The target was CbuK_0265, a UPF0102 family protein from Coxiella burnetii. Its modelled binding site combined exposed aromatic side chains with arginines, largely on loops and neighbouring strands, and the binder was a helical miniprotein of 72 residues. Nothing was measured experimentally; all structures and binding effects were computed predictions.

Target sequence: MFSLTQKIGFNAEKTACRYLQKQGLSFITKNFRYKQGEIDLIMSDQSILVFIEVRYRRFSDFIHPVATVTPLKQRRLIKTELHYLQKHRLLDKISCRFDIVGITADRQITWIKNAIEVEY

Starting binder: DEEIEEFKKAVDKYEDMLFGKPGLSDEEAEKAARYLIKYLKKLIKLLKKQGRYEEAEYFEKFLEIVERELNQ

Predicted structure:
């Protein structure tokens, strides 16, 4: 048996992706950009399309990773998400969610499902 | 004091390169980690020389993590 596993360095996106794969998610793409926004990871959880923002912090502290995403950043992420759905003709056709994964320098992971909600 | 801020900026730069969103090759990441360690050590030494021990202790904790994670 030989894994396609790359060496895990310090990179937070790689750490988050491998963690989520171990949790059963499948990789689709990374670093999807539209205008001023970028989605770090796009993965699937069975039939659910999962958009992921990875947040790195030097230390684990009591500030929750969601609090590190400003309203402006949230709007950019939501806009980028909508563009992805439109580009792939998935708008209103698939269940999706937007998660945040917090990673520390010593690789502690905090996974917040449905961390970003689309406002009506 | 200007020198401390210069070292803090270098630490932030290499921290962002190493842990940040754009991934580096393994070789680039190892080099960034070596520079991060270098500037952390310089920063800690200068902070201690100026009697700023609480700040030095903060960066010593970060240095310990970086060195441990580099060596596995």
């Amino acid at each position: 048996m030989f894994s396609l596993t790359q060496k895990i360095g310090f990179n937070a996106e790689k750490t988050a992706c491998r963690y989520l794969q171990k949790q059963g998610l499948s990789f689709i793409t990374k670093n999807f950009r539209y205008k001023q926004g970028e989605i770090d990871l796009i993965m699937s959880d069975q039939s659910i399309l999962v958009f992921i923002e990875v947040r790195y912090r030097r230390f684990s502290d009591f500030i929750h990773p969601v609090a590190t995403v400003t309203p402006l950043k949230q709007r950019r992420l939501i806009k980028t998400e909508l563009h992805y759905l439109q580009k792939h003709r998935l708008l209103d056709k698939i269940s999706c969610r937007f998660d945040i994964v917090g990673i520390t320098a010593d690789r502690q992971i905090t996974w917040i499902k449905n961390a970003i909600e689309v406002e009506y | 004091d200007e020198e401390i801020e210069e070292f803090k900026k270098a630490v932030d730069k290499y921290e962002d390169m190493l842990f940040g969103k754009p991934g580096l090759s393994d070789e680039e990441a190892e080099k960034a980690a070596r520079y991060l360690i270098k500037y952390l050590k310089k920063l800690i030494k200068l902070l201690k020389k100026q009697g700023r021990y609480e700040e030095a202790e903060y960066f010593e904790k970060f240095l310990e993590i970086v060195e441990r994670e580099l060596n596995q």

On the binder's first helix, D12 and E15 formed salt bridges with target R58, while F19 lay against target F10, Y56 and A105. On the third helix, Y58, K61, F62 and I65 gathered around target F59, and E69 paired with target R107. Each round made substitutions in the template, meaning the best binder so far.

Round 1 introduced G20I and E57K, for a predicted gain. At the end of the first helix, glycine had made a backbone hydrogen bond to target N11, whereas isoleucine rested against target Y56. Covering that ring with a branched hydrocarbon plausibly helped, although position 57, which had no stable target contact before or after, may have contributed indirectly. Both substitutions entered the template.

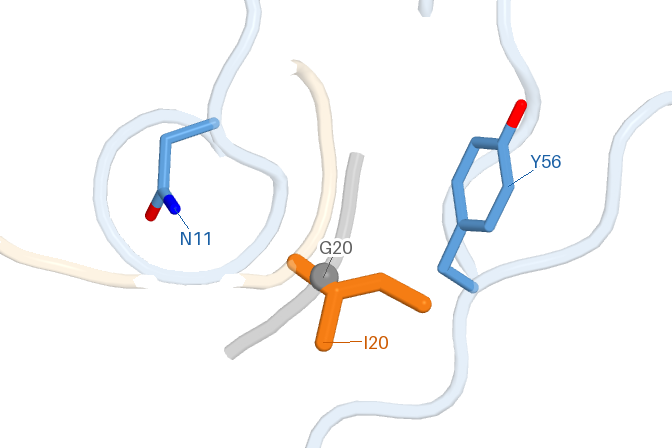
G20I is shown with target N11 and Y56, with the old side chain gray, the new one orange and target residues blue. The close-ups each come from a single predicted structure, whose polar contacts are dashed; a bond that most other predictions lack is treated as absent in the text.

Round 2 combined K21Q and Y58K, and the predicted effect was positive. Binder loop residue 21 by now hydrogen-bonded to target N11 through the backbone, and glutamine preserved that bond. Binder Y58 had hydrogen-bonded to target R58 and leaned on target F59, while lysine only grazed the latter. These reduced contacts did not explain the gain. Both substitutions were carried forward.

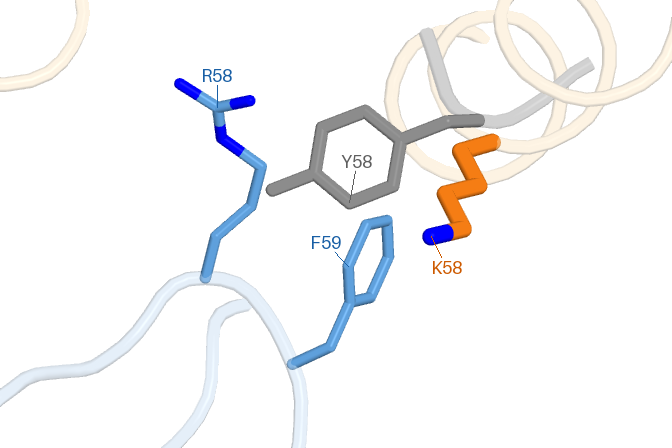
Binder Y58K is shown beside target R58 and F59.

Round 3 tried L18D, I20F, E30V and A33F, giving a large predicted loss. Binder L18 and A33 had both met target F10, I20 had met target Y56, and E30 had just reached target I8. The variant could not be placed reliably and was dropped. A carboxylate beside target F10, or crowding by two new rings, could have been responsible.

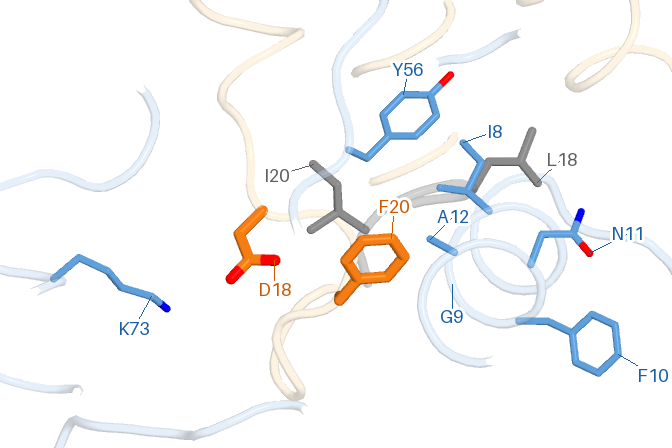
I20F and L18D are shown with target residues including F10, N11 and Y56.

In round 4, K61I and F62V were expected to hurt severely. Both third-helix residues had lain against target F59, with F62 also reaching target R58 and A105. No dependable binding arrangement emerged, so the template stood. Shorter, beta-branched side chains may have failed to span that surface, and valine is also a relatively poor helix former.

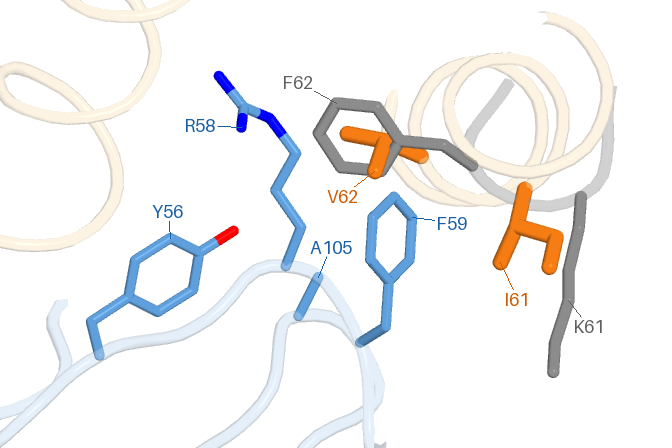
F62V and K61I appear with target Y56, R58, F59 and A105.

Round 5 made E15W, K58L, F62R and V66F, with a strongly negative predicted effect. Tryptophan removed the carboxylate that had bonded to target Y56 and R58, and arginine put positive charge where F62 had adjoined that same R58. V66F added bulk near target F10, while K58 had been only a marginal contact. Several causes were therefore plausible, and the variant, whose placement was uncertain, was set aside.

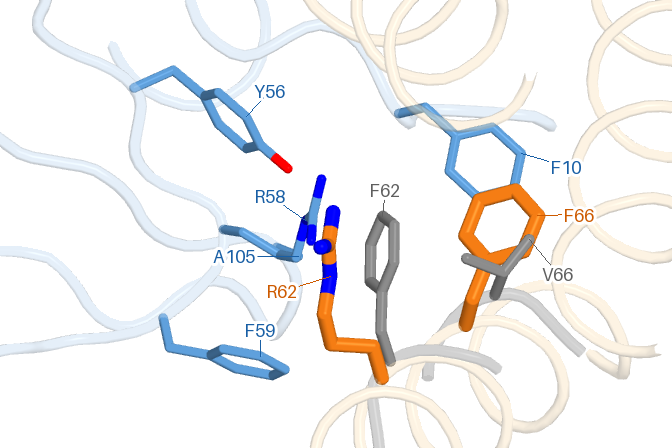
F62R and V66F are overlaid on the earlier design's pose, with target F10, Y56, R58, F59 and A105.

Round 6 brought together D12K, F19E, K58M and L70D. A large predicted loss followed, and none was kept. D12K reversed a charge paired with target R58, and F19E put an acid where a ring had nestled among target F10, Y56 and A105. These seemed likelier causes than the changes at lightly engaged positions 58 and 70, but there was no trustworthy complex to inspect.

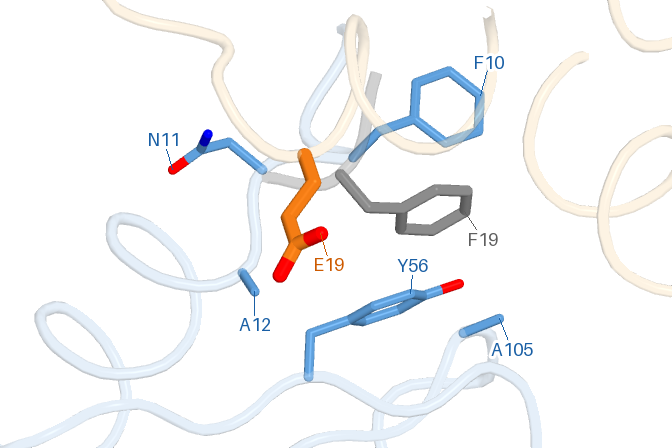
F19E is overlaid on the earlier design's pose, with target F10, N11, A12, Y56 and A105.

Round 7 tested E69Y and L70S, which left predicted binding about the same. Near the end of the third helix, tyrosine gave up the salt bridge to target R107 but lay against target F10, D106 and R107 and hydrogen-bonded to D106. The new contacts may have offset the lost ion pair. Serine, like leucine, only brushed target F10. The template was unchanged.

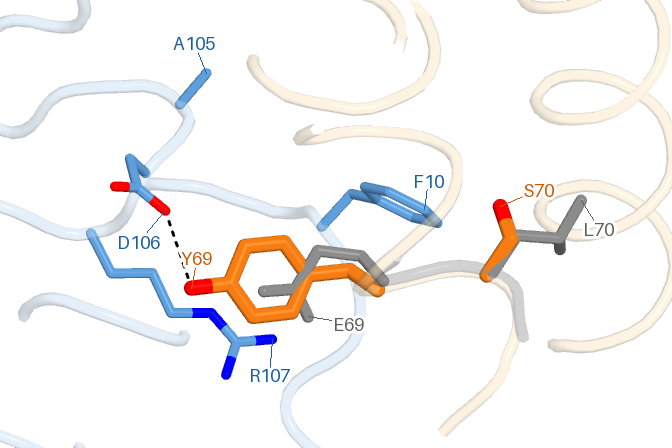
E69Y and L70S are shown with target F10, A105, D106 and R107.

Round 8 comprised D12W, F19I, D26N and E69I, a set expected to hurt greatly. It removed acids paired with target R58 and R107, along with the ring that met target F10 and Y56. Binder D26 had merely skimmed target residues 5 to 8. Losing charge pairing and aromatic packing together may explain why the variant had no clear placement, and it was discarded.

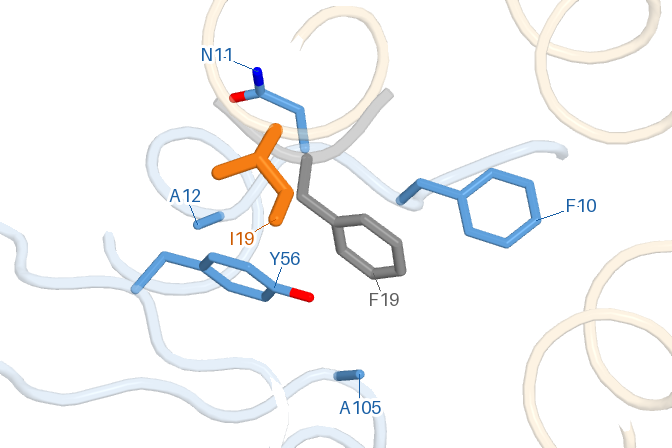
F19I is superimposed on the earlier design's pose, near target F10, A12, Y56 and A105.

For K61R and E69L in round 9, the predicted effect was roughly neutral. Arginine lay against target F59 as lysine had, and leucine contacted target F10 and R107 without a salt bridge. As with tyrosine, packing at position 69 appeared able to stand in for charge pairing. The pair was not adopted.

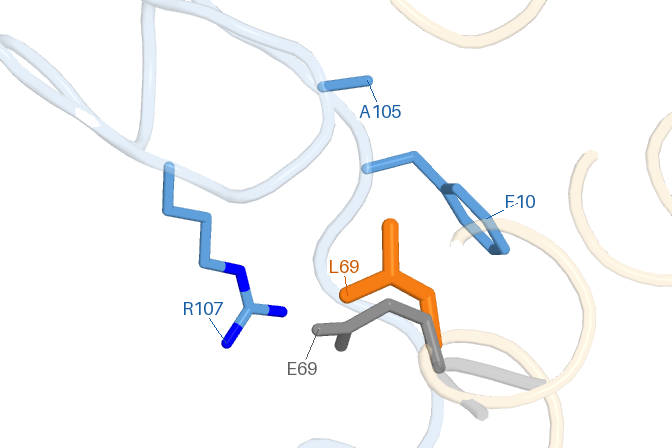
E69L is shown with target F10, A105 and R107.

Round 10 paired E69K with L70R and produced a large predicted loss. E69 had bridged to target R107, and L70 had sat at the edge of target F10. Two positive side chains here might have repelled the target's arginine, unlike the neutral replacements tried earlier. The new contacts could not be established, and the template was retained.

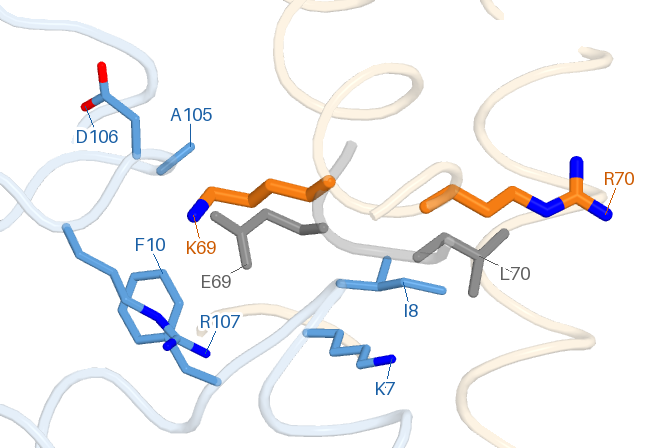
E69K and L70R appear with target residues including K7, F10, D106 and R107.

Round 11 introduced E15Y, Q21I, L24A and E69P, and the predicted effect was sharply negative. Acids facing target R58 and R107 were both removed, and proline probably disturbed the third helix. In the binder loop, Q21 had bonded to target N11 through the backbone, while L24 had no lasting contact. The variant lacked a credible docked arrangement and went no further.

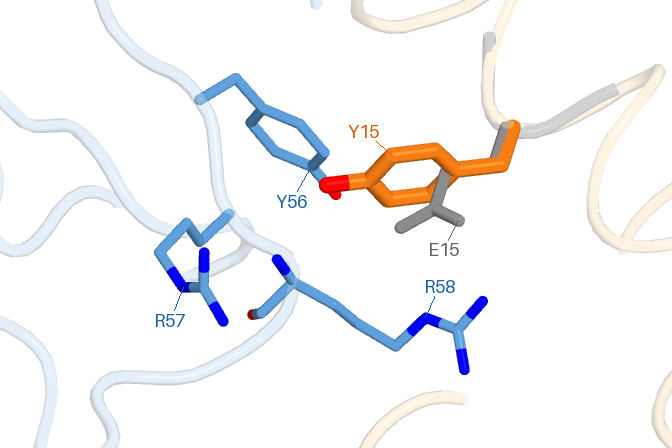
E15Y is laid onto the earlier design's pose, with target Y56, R57 and R58.

In round 12, P22Y and L70V gave a large predicted loss. The loop proline had lightly touched target N11, whereas tyrosine settled against target N31. Valine stayed peripheral, grazing target F2 and F10. Elsewhere, binder A33 lost its contact with target F10, suggesting that replacing the rigid proline might have shifted the adjoining second helix. Neither substitution was tested alone or kept.

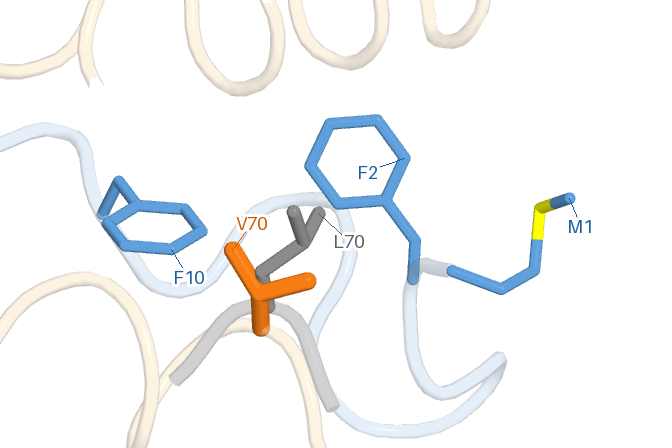
L70V is shown with target M1, F2 and F10.

Round 13 made A32I, Y35E, K61R and E64R, which together were expected to help. Only position 61 had a steady target contact, lying against target F59 before and after. K61R had also been part of the neutral round 9, so it could not simply be credited. The contacts left the gain unexplained, though altered packing or charge within the binder was possible. All four joined the template.

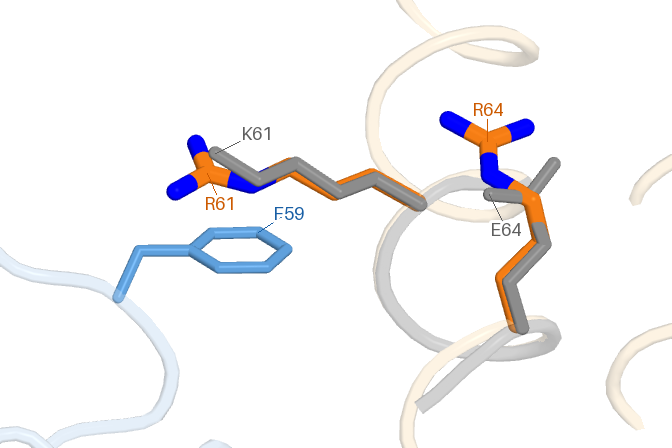
K61R and E64R are shown with target F59.

Round 14 tried E15I and F19W, with a heavily negative predicted effect. Isoleucine could not reproduce glutamate's hydrogen bond to target Y56 or its salt bridge to target R58. Tryptophan remained aromatic but may have been too large at position 19, whose backbone had bonded to that of target A12. The variant's position on the target was unresolved, and it was dropped.

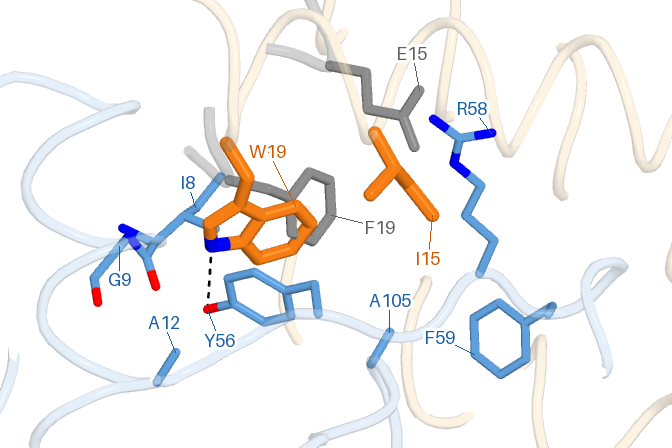
F19W and E15I appear with target residues including A12, Y56, R58 and A105.

P22L and I65N, in round 15, were expected to hurt substantially. Binder I65 had covered target F59, A105 and D106, a partly nonpolar patch that asparagine would probably suit less well. P22 had little direct contact, but its replacement again accompanied a loss, consistent with a role in shaping the loop. No reliable complex was obtained, and the template stood.

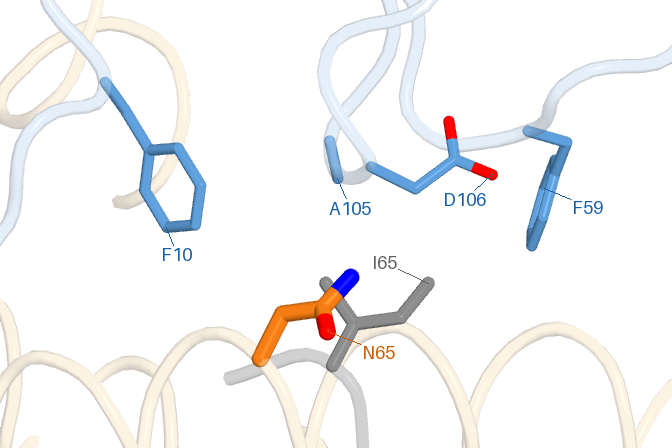
I65N is shown with target F10, F59, A105 and D106.

Round 16 substituted F59M and R61M in the binder's third helix, with essentially no predicted change. Binder residue 59 still only skimmed target R58, and M61 maintained the contact with target F59. Since lysine, arginine and methionine all made that contact, a long flexible chain seemed to matter more than its charge. Neither methionine was carried forward.

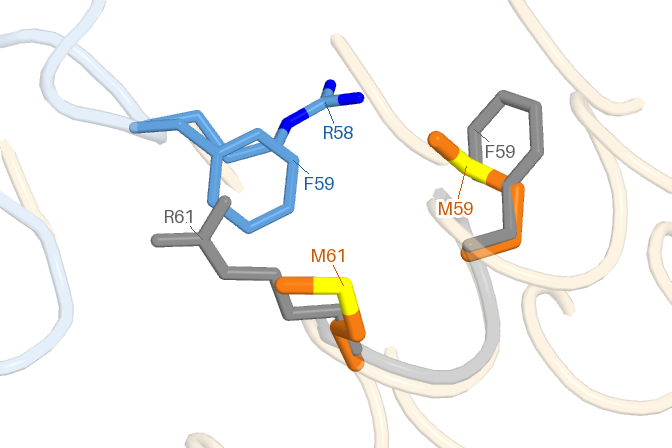
Binder R61M and F59M are shown with target R58 and F59.

Round 17 tested E15D and L70I, and the result was a large predicted loss. Aspartate kept the charge but was one methylene shorter, perhaps too short to engage target Y56 and R58 together. L70 had hardly met target F10 and had accepted serine in round 7, making E15D the likelier, though unproven, cause. The variant could not be positioned with confidence and was set aside.

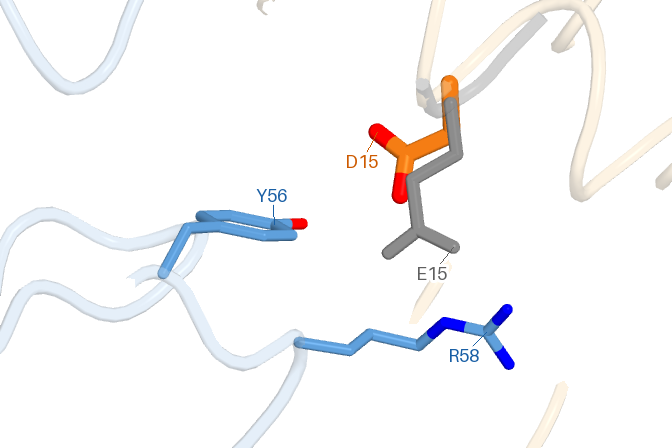
E15D is overlaid on the earlier design's pose, beside target Y56 and R58.

Round 18 combined D26W, A33W, F62A and I65M, for a strongly negative predicted effect. F62A removed a ring from target R58, F59 and A105, and I65M reshaped the neighbouring contact. Tryptophan added bulk where A33 had fitted against target F10 and where D26 had brushed target K7. A gap or crowding could have accounted for the uncertain placement, and nothing was kept.

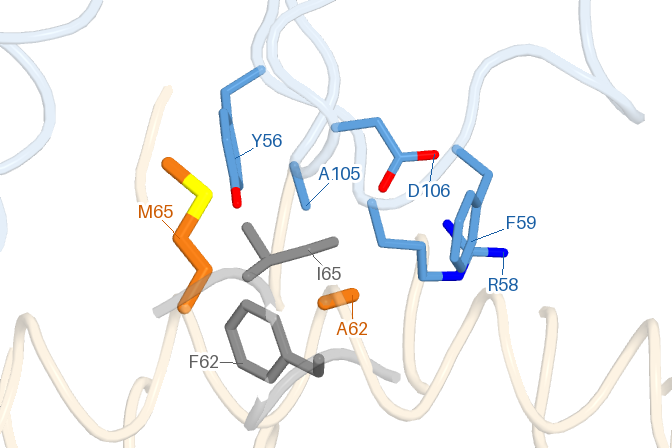
F62A and I65M appear with target Y56, R58, F59, A105 and D106.

Round 19 introduced F19L, L24Y, L70P and Q72Y, which were expected to hurt considerably. Leucine was hydrophobic but lacked the flat face that F19 had offered target F10 and Y56. The other positions had made only glancing contacts, although proline could have frayed the third helix. With no dependable complex, these causes could not be separated, and the template remained.

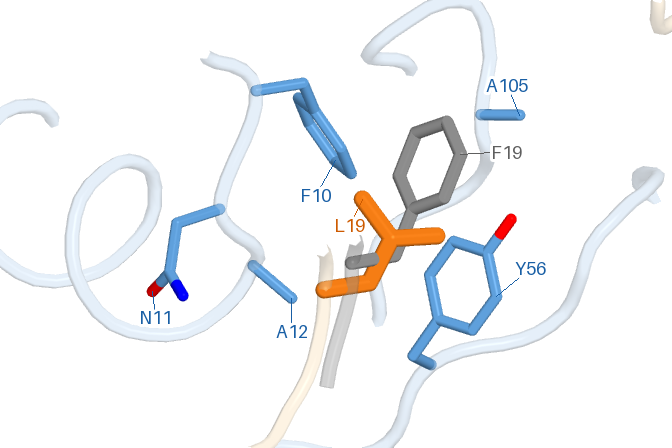
F19L is shown with target F10, N11, A12, Y56 and A105.

The best design was the template from round 13, carrying G20I, K21Q, A32I, Y35E, E57K, Y58K, K61R and E64R. It showed a large predicted gain over the start and had a confidently modelled interface.

Final binder: DEEIEEFKKAVDKYEDMLFIQPGLSDEEAEKIARELIKYLKKLIKLLKKQGRYEEAKKFERFLRIVERELNQ

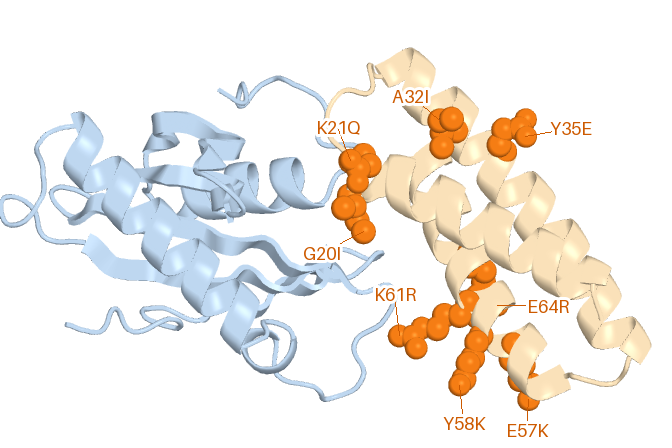
The whole final complex is shown with the target pale blue, the binder pale orange and side chains that differ from the start as orange spheres.

Overall, the predictions favored a binder that covered target F10, Y56 and F59 with nonpolar side chains and offered acids to target R58. On the binder's first helix, that meant D12, a full-length glutamate at 15, L18, phenylalanine at 19 and isoleucine at 20, with backbone hydrogen bonds from positions 19 and 21 to target A12 and N11. Further along, they favored proline at 22, a small residue at 33, a long side chain at 61, and the hydrophobic F62 and I65. Position 69 accepted glutamate, tyrosine or leucine against target F10 and R107.

The predictions disfavored variants that replaced binder E15, F19, P22, F62 or I65, put acids at 18 or 19, or placed positive charge at 12, 62 or 69 near the target's arginines. Because every round changed several residues, these preferences were inferred from combinations.